# Tuning a nanobody against a putative lactoylglutathione lyase relative

An arginine on a protein surface asks two things of a partner: polar groups for its charged tip and a snug surface for its hydrocarbon stem. The site considered here sets arginines beside a nonpolar stretch of helix, so a binder has to accommodate charge and water-avoiding side chains in one small area. The target is a putative enzyme from Geodermatophilaceae, related to lactoylglutathione lyase, and the sequence may represent just one domain.

Target sequence: MTDVPKPFGMTLQVQVDDLERARRFFCLVLGRAPEFDPQGGDVLAWRVGDGETWLEVVGVTGPVRPLVTRVRFGIDDLNAARATVEAAGTPVSAATSLPGLARWADFTDPWGNQLGFYEVLDAG

Starting nanobody: QVQLQESGGGLVQPGGSLRLSCAASGDFSSNYIMGWYRQAPGHQRELVAVKASEGFEAYTESVKGRFTISRDNARKMVYLQMNSLKPEDTAVYYCNADRFRTTADENDYYDYWGQGTQVTVSS

The predicted pose of the binder on its target:
């Protein structure tokens, strides 16, 4: 029997230097509490979508090494997502469009991680 | 520069309601993100609810639909309405105020905490 390993999911890690401040920020921006939040732990995680893709927010005691490769979360309403990040005190870029296909907007979180949102545009 | 004082805790039966208040004083403004946390014995402090400006709030799953965070910026007050209380809601509840810095405003980078108010839901 020769089965090739088949990945079933992904995790994306971002670092923060204050896990409780990050909990508030991401809880607000993602609209819900993290699904993984062990007592005494130094990692929080949110499931992104219905599969096994996770945002992991890792508390570090040294200098944060920011995510500098842009990651965008898919969402249904880009304007609402932009407003939420701005309400959390973080500037968000203007929306950029690829007509008929997608819109996106980007932000740098308080720890320097390069994040954003995209919205798939449906022709009908 | 910001002081927070909670009130409204007490002893209540399961299914009951309480409204917690958090009075802010000092250099408080509407650009603070407000939060409620709770801490039960043997557990670390956990976030219950967070609210930015009007219309922007989120809740931990165990309280969603039962608790409501609100704020009155003119009176410098933050509230937590707690309905359908359960024994597992027993904890000391803390108010938190946080202002995330922009790149231009690092000298104002603090979060602030109250002293806490006890909520006890009898089993």
């Amino acid at each position: 029997m020769t089965d090739v390993p088949k990945p079933f999911g992904m995790t994306l890690q971002v670092q923060v230097d204050d896990l409780e401040r990050a909990r508030r920020f991401f809880c607000l921006v993602l609209g819900r509490a993290p699904e993984f939040d062990p007592q005494g732990g130094d990692v929080l995680a949110w499931r992104v979508g219905d599969g096994e893709t996770w945002l992991e927010v890792v508390g570090v005691t040294g200098p944060v090494r920011p995510l500098v490769t842009r990651v965008r979360f898919g969402i249904d309403d880009l304007n609402a997502a932009r407003a939420t990040v701005e309400a959390a005190g973080t500037p968000v870029s203007a929306a950029t469009s690829l007509p008929g296909l997608a819109r996106w907007a980007d932000f740098t979180d308080p720890w320097g991680n390069q994040l954003g949102f995209y919205e798939v545009l449906d022709a009908g | 520069q910001v002081q927070l004082q909670e009130s409204g805790g007490g002893l209540v039966q399961p299914g009951g309601s309480l409204r917690l208040s958090c009075a802010a004083s000092g250099d408080f403004s509407s650009n603070y993100i407000m939060g409620w946390y709770r801490q039960a014995p043997g557990h670390q402090r956990e976030l219950v609810a967070v609210k930015a400006s009007e219309g922007f709030e989120a809740y931990t799953e165990s309280v969603k639909g039962r608790f409501t965070i609100s704020r009155d910026n003119a009176r410098k007050m933050v509230y937590l309405q707690m309905n359908s209380l359960k024994p597992e809601d027993t904890a000391v509840y803390y108010c938190n105020a946080d202002r995330f810095r922009t790149t231009a405003d690092e000298n104002d980078y603090y979060d602030y905490w109250g002293q806490g108010t006890q909520v006890t839901v009898s089993s």

Every structure and binding outcome here comes from computation, with no experimental measurement behind it. Residues are numbered sequentially along each chain, without a standard antibody scheme.

At the start, the binder's Tyr37, Asn96, Asp98 and Asp111 surround target Arg24. Its CDR2 loop lies against the target's Cys27, Leu28 and the helix bearing Ala87, while CDR3 reaches toward target Pro110 and Trp111. Each trial makes substitutions in the working design, the best so far, and is compared with it.

## Trial 1: A58F/D98L

Together, A58F and D98L are predicted to be severely damaging. In CDR2, Phe58 keeps the alanine's contact with target Cys27 and exchanges Gly31 for Arg32 and Ala33. In CDR3, Leu98 still rests against target Arg24 but cannot form the aspartate's salt bridges to Arg21 and Arg24. Lost charge pairing is a plausible cause, although this trial alone cannot separate the substitutions.

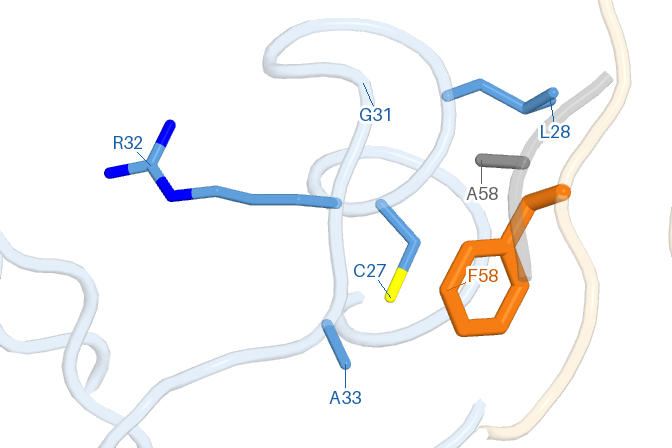
A58F beside target Cys27, Gly31, Arg32 and Ala33, with the old side chain gray, the new one orange and target residues blue. In every panel, a dashed line is a polar contact in that particular model; a bond that most other predictions lack is treated as absent in the text.

## Trial 2: R99K/D111N

The CDR3 pair R99K/D111N is predicted to be tolerated, with no clear gain. Position 99 only grazes target Arg21 as either arginine or lysine. Asn111 replaces a salt bridge to target Arg24 with a hydrogen bond, suggesting that a neutral polar partner suffices here. The starting sequence remains the working design.

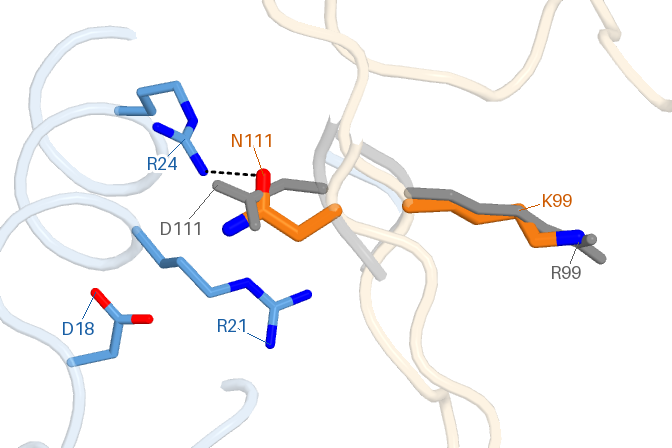
R99K/D111N near target Asp18, Arg21 and Arg24.

## Trial 3: F100T

F100T is expected to leave binding about the same. The CDR3 phenylalanine lies against target Arg21, Phe25, Pro110 and Trp111, whereas the smaller threonine meets Gly89. Binder Arg101 gains a hydrogen bond to the backbone of target Pro110, which may compensate. A well-surrounded ring is not necessarily indispensable, but with no advantage to the change, Phe100 stays.

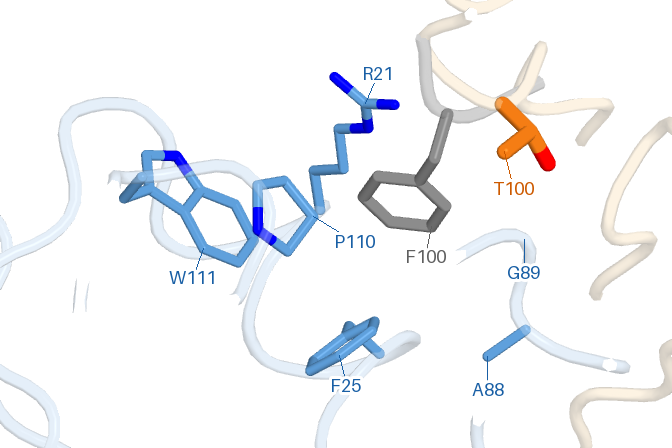
F100T with target Arg21, Phe25, Gly89, Pro110 and Trp111.

## Trial 4: A52L/F56L

A much weaker binder is expected from A52L/F56L, both in CDR2. Leu52 keeps target Ala87 but exchanges Leu28 for Ala88, which binder Ile33 no longer touches. Leu56 retains only Thr84 of the target patch that phenylalanine covers, giving up Ala83 and Ala87. Both positions remain hydrophobic, so the problem is probably shape, and either could be responsible.

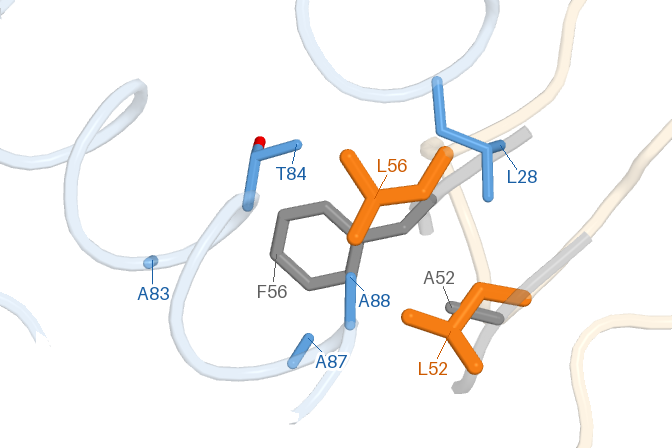
A52L/F56L against target Leu28, Ala83, Thr84, Ala87 and Ala88.

## Trial 5: V50I

V50I is predicted to destabilize the complex greatly. Val50 of CDR2 nestles against target Arg24 and Leu28, and the isoleucine variant yields no reliable binding arrangement. Its new contacts cannot be read, but the space may be too tight for even one more carbon.

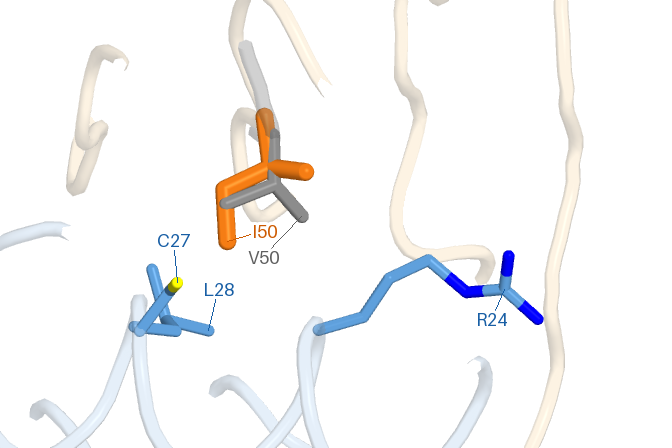
V50I near target Arg24, Cys27 and Leu28.

## Trial 6: D98Y/F100W

The combination D98Y/F100W is predicted to be highly damaging. It removes the carboxylate that pairs with target Arg21 and Arg24 and enlarges the ring beside target Phe25 and Trp111. The variant cannot be placed on the target with confidence, so lost charge and added bulk both remain possible explanations.

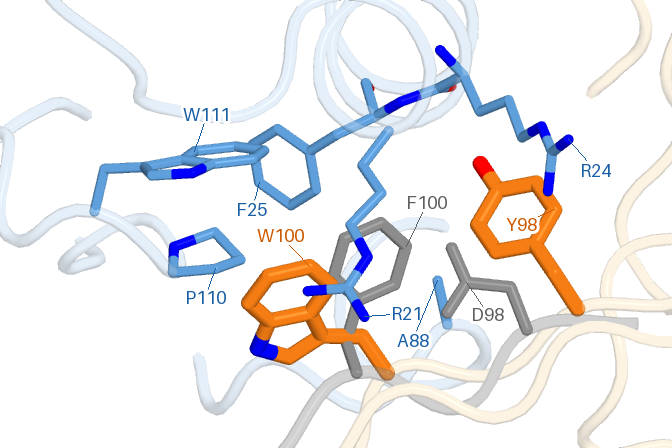
D98Y/F100W with target Arg21, Arg24, Phe25, Pro110 and Trp111.

## Trial 7: A58M

With A58M, the nanobody is expected to be a far weaker binder. The alanine touches target Cys27 and Gly31, while the methionine variant has no dependable modelled position. A long, flexible chain may suit this helix end poorly, though there are no new contacts to confirm that.

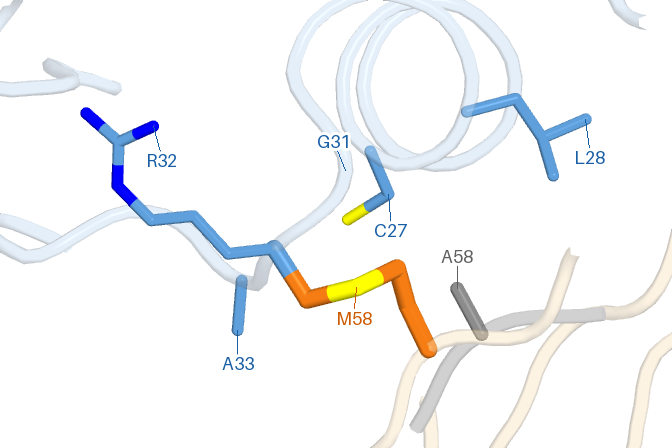
A58M beside target Cys27, Leu28, Gly31, Arg32 and Ala33.

## Trial 8: D98S

On its own, D98S is predicted to destabilize the complex severely, leaving its arrangement uncertain. Serine is small and polar, so crowding is unlikely, but it cannot reproduce the salt bridges to target Arg21 and Arg24. Together with the leucine and tyrosine variants, this suggests that binder position 98 needs its negative charge.

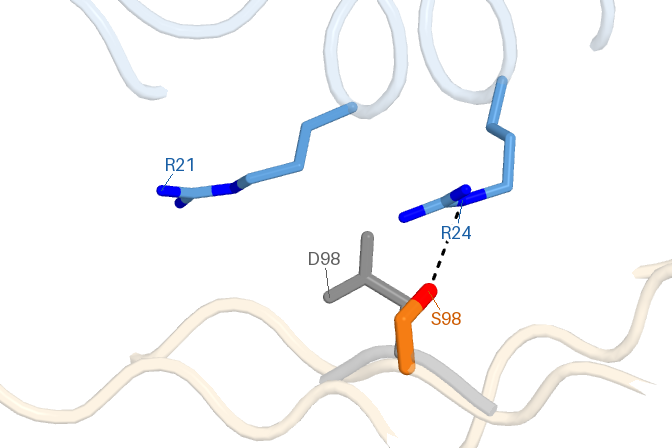
D98S facing target Arg21 and Arg24.

## Trial 9: A52F

A52F is predicted to be very damaging. The alanine's methyl group fits between target Leu28 and Ala87, and with a phenyl ring there, no trustworthy complex emerges. The likely reading is that the position favors a compact side chain.

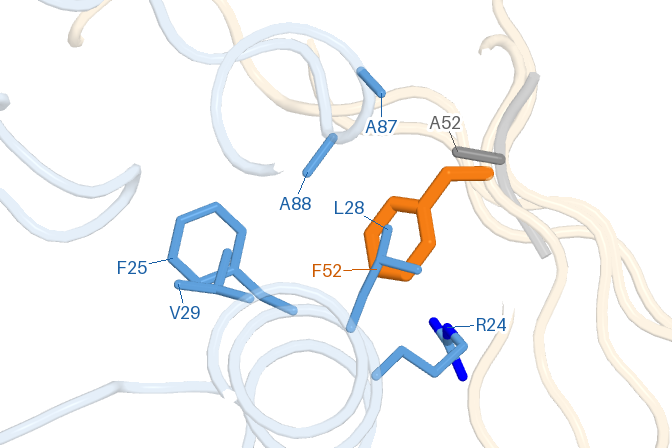
A52F, with the variant laid onto the earlier design's pose, among target Arg24, Phe25, Leu28, Val29, Ala87 and Ala88.

## Trial 10: A58F

A58F alone is predicted to be advantageous. Phe58 keeps the contacts with target Cys27 and Gly31 and extends to Arg32 and Ala33. Binder Asp111 also settles against target Arg21, although binder Ile33 and Val50 lose touch with target Leu28. Given the methionine result, the benefit probably comes from a flat, rigid ring covering the loop, rather than from size alone.

This also points to D98L as the liability in trial 1, where a harmful substitution masked a useful one. A58F enters the working design.

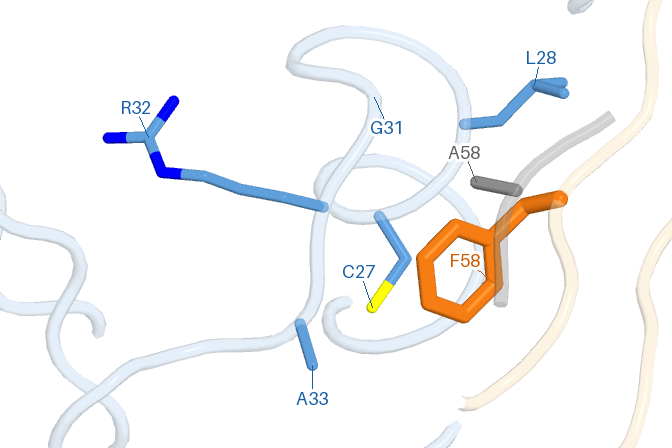
A58F against target Cys27, Gly31, Arg32 and Ala33.

## Trial 11: Y109Q

Y109Q is predicted to be tolerated, without improving the complex. This CDR3 residue loses its side-chain packing on target Arg21 but keeps its backbone hydrogen bond to it, and the backbone of binder Asp108 adds another. The main chain seems to matter more than the ring here. Tyr109 is retained.

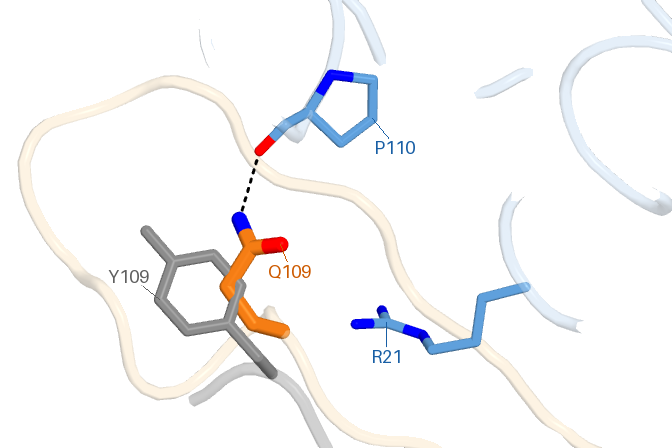
Y109Q near target Arg21 and Pro110.

## Trial 12: N96D

The prediction for N96D in CDR3 is a much weaker binder. Asn96 hydrogen-bonds to target Arg24 and packs against it, while Asp96 forms a salt bridge, and binder Tyr37 loses a hydrogen bond to the backbone of target Glu20. A new salt bridge looks attractive, but binder Asp98 and Asp111 already engage this arginine. Another carboxylate may cost more in repulsion and lost hydration than it returns.

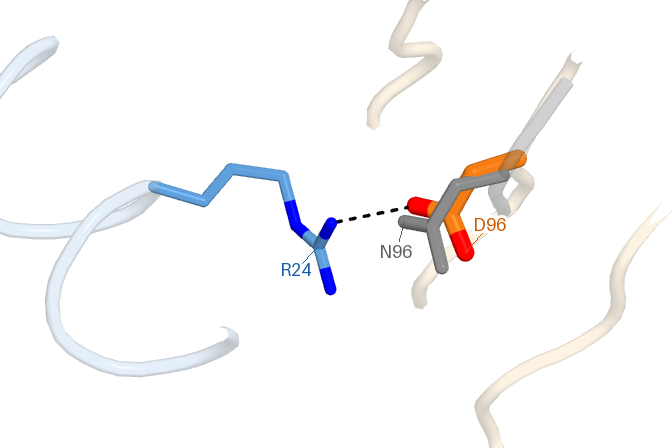
N96D next to target Arg24.

## Trial 13: F56Y/D111N

No appreciable change in binding is expected from F56Y/D111N. Tyr56 covers target Ala83, Thr84 and Ala87 just as phenylalanine does. Asn111 again hydrogen-bonds to target Arg24, giving up a salt bridge but also removing a negative charge near target Asp18. Those effects may offset each other. Neither substitution is carried forward.

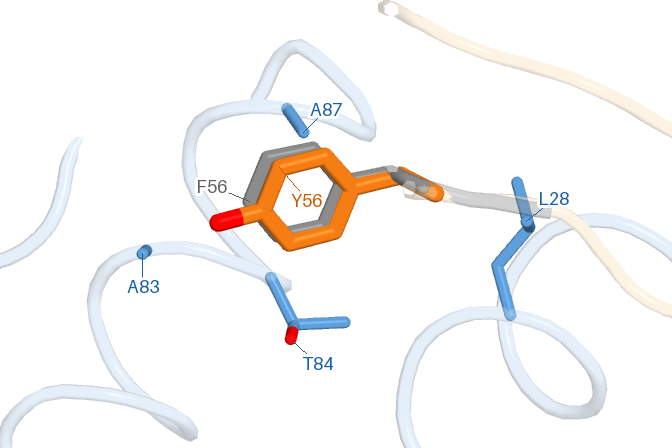
F56Y over target Ala83, Thr84 and Ala87, with Leu28 nearby.

## Trial 14: I33A

I33A in CDR1 is predicted to destabilize the complex considerably. Isoleucine reaches target Ala88, whereas alanine merely brushes Leu28. Binder Phe100 picks up target Ala88 and loses Trp111, as though shifting toward the vacancy. The isoleucine probably both fills space and supports its neighbors.

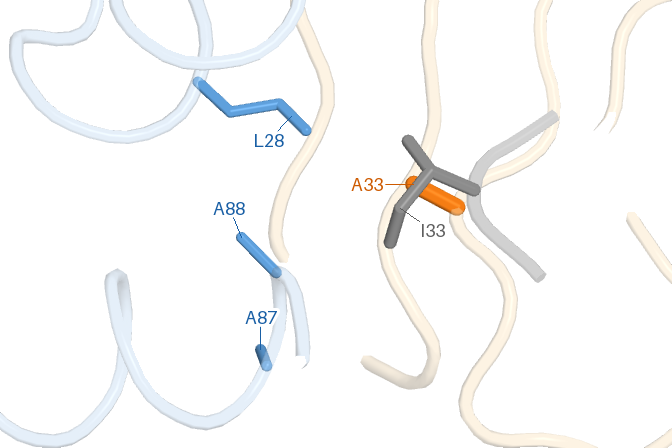
I33A near target Leu28, Ala87 and Ala88.

## Trial 15: A104P/D105S

The CDR3 variant A104P/D105S is expected to be a stronger binder. Neither original residue makes lasting contact with the target. Pro104 now rests on target Thr108, Trp111 and Gly112, while Ser105 remains unengaged. Binder Asp108 gains a salt bridge to target Arg21, though it also approaches the like-charged Asp17, and binder Tyr37 loses its bond to the backbone of target Glu20.

Proline may stiffen the loop while supplying a nonpolar surface, and removing the aspartate may help the loop settle. Neither is tested alone, so the credit belongs to the pair, and both join the working design.

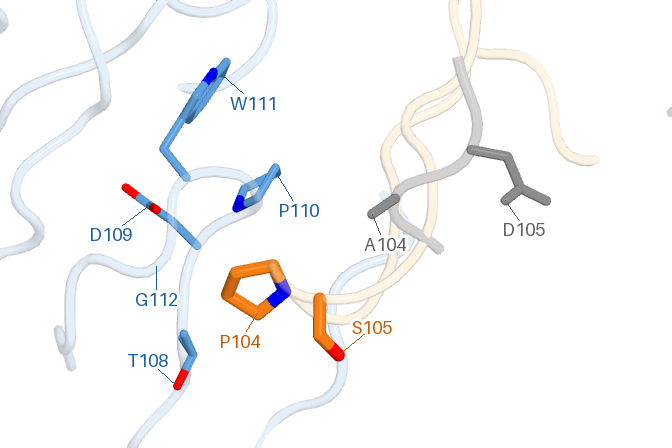
A104P/D105S, with the old binder laid onto the new pose, beside target Thr108, Asp109, Pro110, Trp111 and Gly112.

## Trial 16: R101Y

R101Y is predicted to be damaging. Arg101 of CDR3 hydrogen-bonds to the backbone of target Pro110, which the tyrosine hardly reaches. Binder Pro104 also loses target Thr108 and Gly112, suggesting that the arginine helps hold this part of the loop in place.

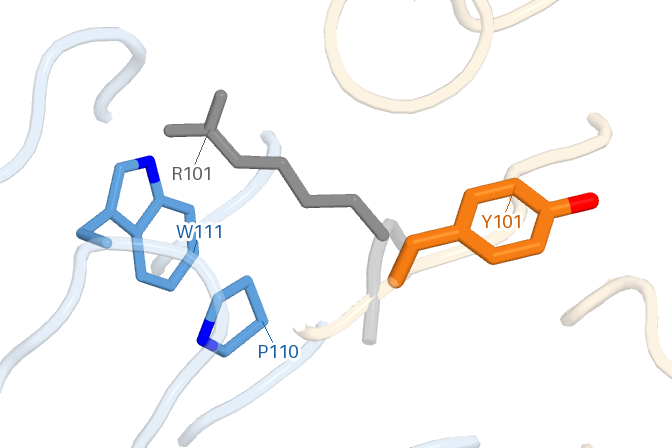
R101Y near target Pro110 and Trp111.

## Trial 17: A52S

Small as it is, A52S is predicted to destabilize the complex sharply. Serine still touches target Ala87, but binder Leu47, Asn96 and Asp98 lose packing on target Cys27, Arg24 and Arg21, respectively. Binder Glu54 and Arg101 gain contacts, so the changes do not fully explain the size of the loss. A hydroxyl may be costly in this nonpolar spot. With the leucine and phenylalanine variants, the result suggests a need for something both small and nonpolar.

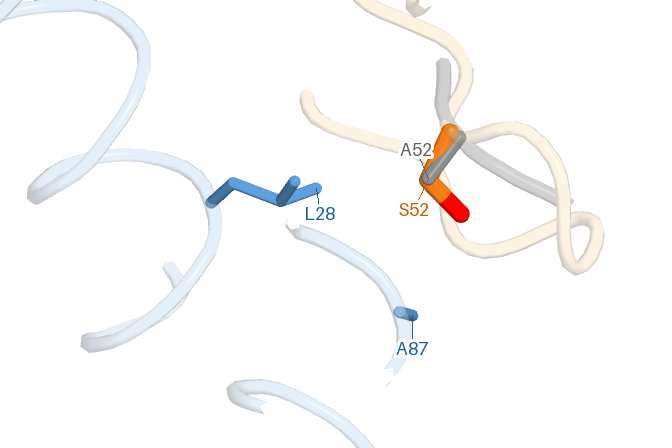
A52S beside target Leu28 and Ala87.

## Trial 18: I33Y

I33Y is expected to give a far weaker binder. Isoleucine sits against target Ala88, while the tyrosine variant finds no convincing placement. Since alanine also fares badly, this position appears to call for a medium-sized aliphatic side chain.

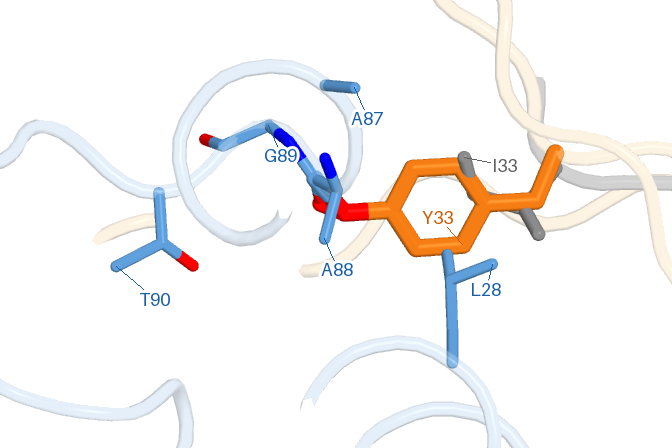
I33Y near target Leu28, Ala87, Ala88, Gly89 and Thr90.

## The final design

The best design overall carries A58F/A104P/D105S. It is predicted to be a much stronger binder than the starting nanobody, and its interface is modelled with confidence.

Final nanobody: QVQLQESGGGLVQPGGSLRLSCAASGDFSSNYIMGWYRQAPGHQRELVAVKASEGFEFYTESVKGRFTISRDNARKMVYLQMNSLKPEDTAVYYCNADRFRTTPSENDYYDYWGQGTQVTVSS

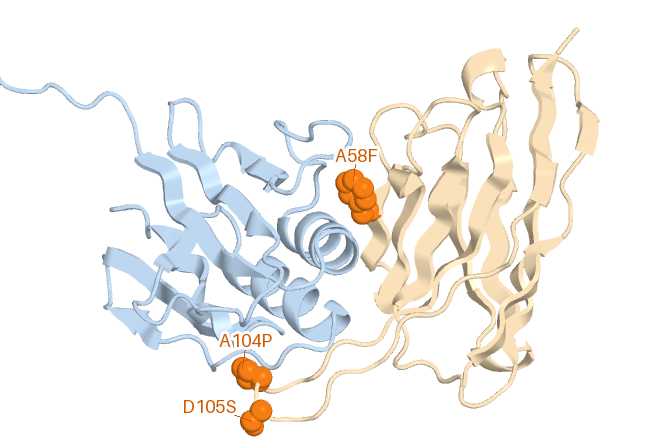
The whole final complex, with the target pale blue, the binder pale orange and side chains that differ from the start as orange spheres.

## What this target wants from a binder

Around target Arg21 and Arg24, the predictions favor carefully placed charge: an aspartate at binder position 98 and a neutral asparagine at 96. Position 111 appears to accept either. Framework Tyr37 and Leu47 also contact target Arg24 throughout the gains, but their contributions are untested.

Against the target's helices, the predictions favor a close fit, with binder Ile33, Val50 and Ala52 left as they are. Aromatic rings suit position 56, over target Ala83, Thr84 and Ala87, and phenylalanine suits position 58, over the stretch from target Cys27 to Ala33. In CDR3, Arg101 and the Pro104/Ser105 pair are favored near target Pro110 and Trp111, while binder positions 99, 100 and 109 allow some variation.

The changes to avoid, according to these predictions, are neutralizing binder position 98, adding a negative charge at 96, enlarging 50 or 52, making 52 polar, and placing methionine at 58, tyrosine at 101, or either alanine or tyrosine at 33.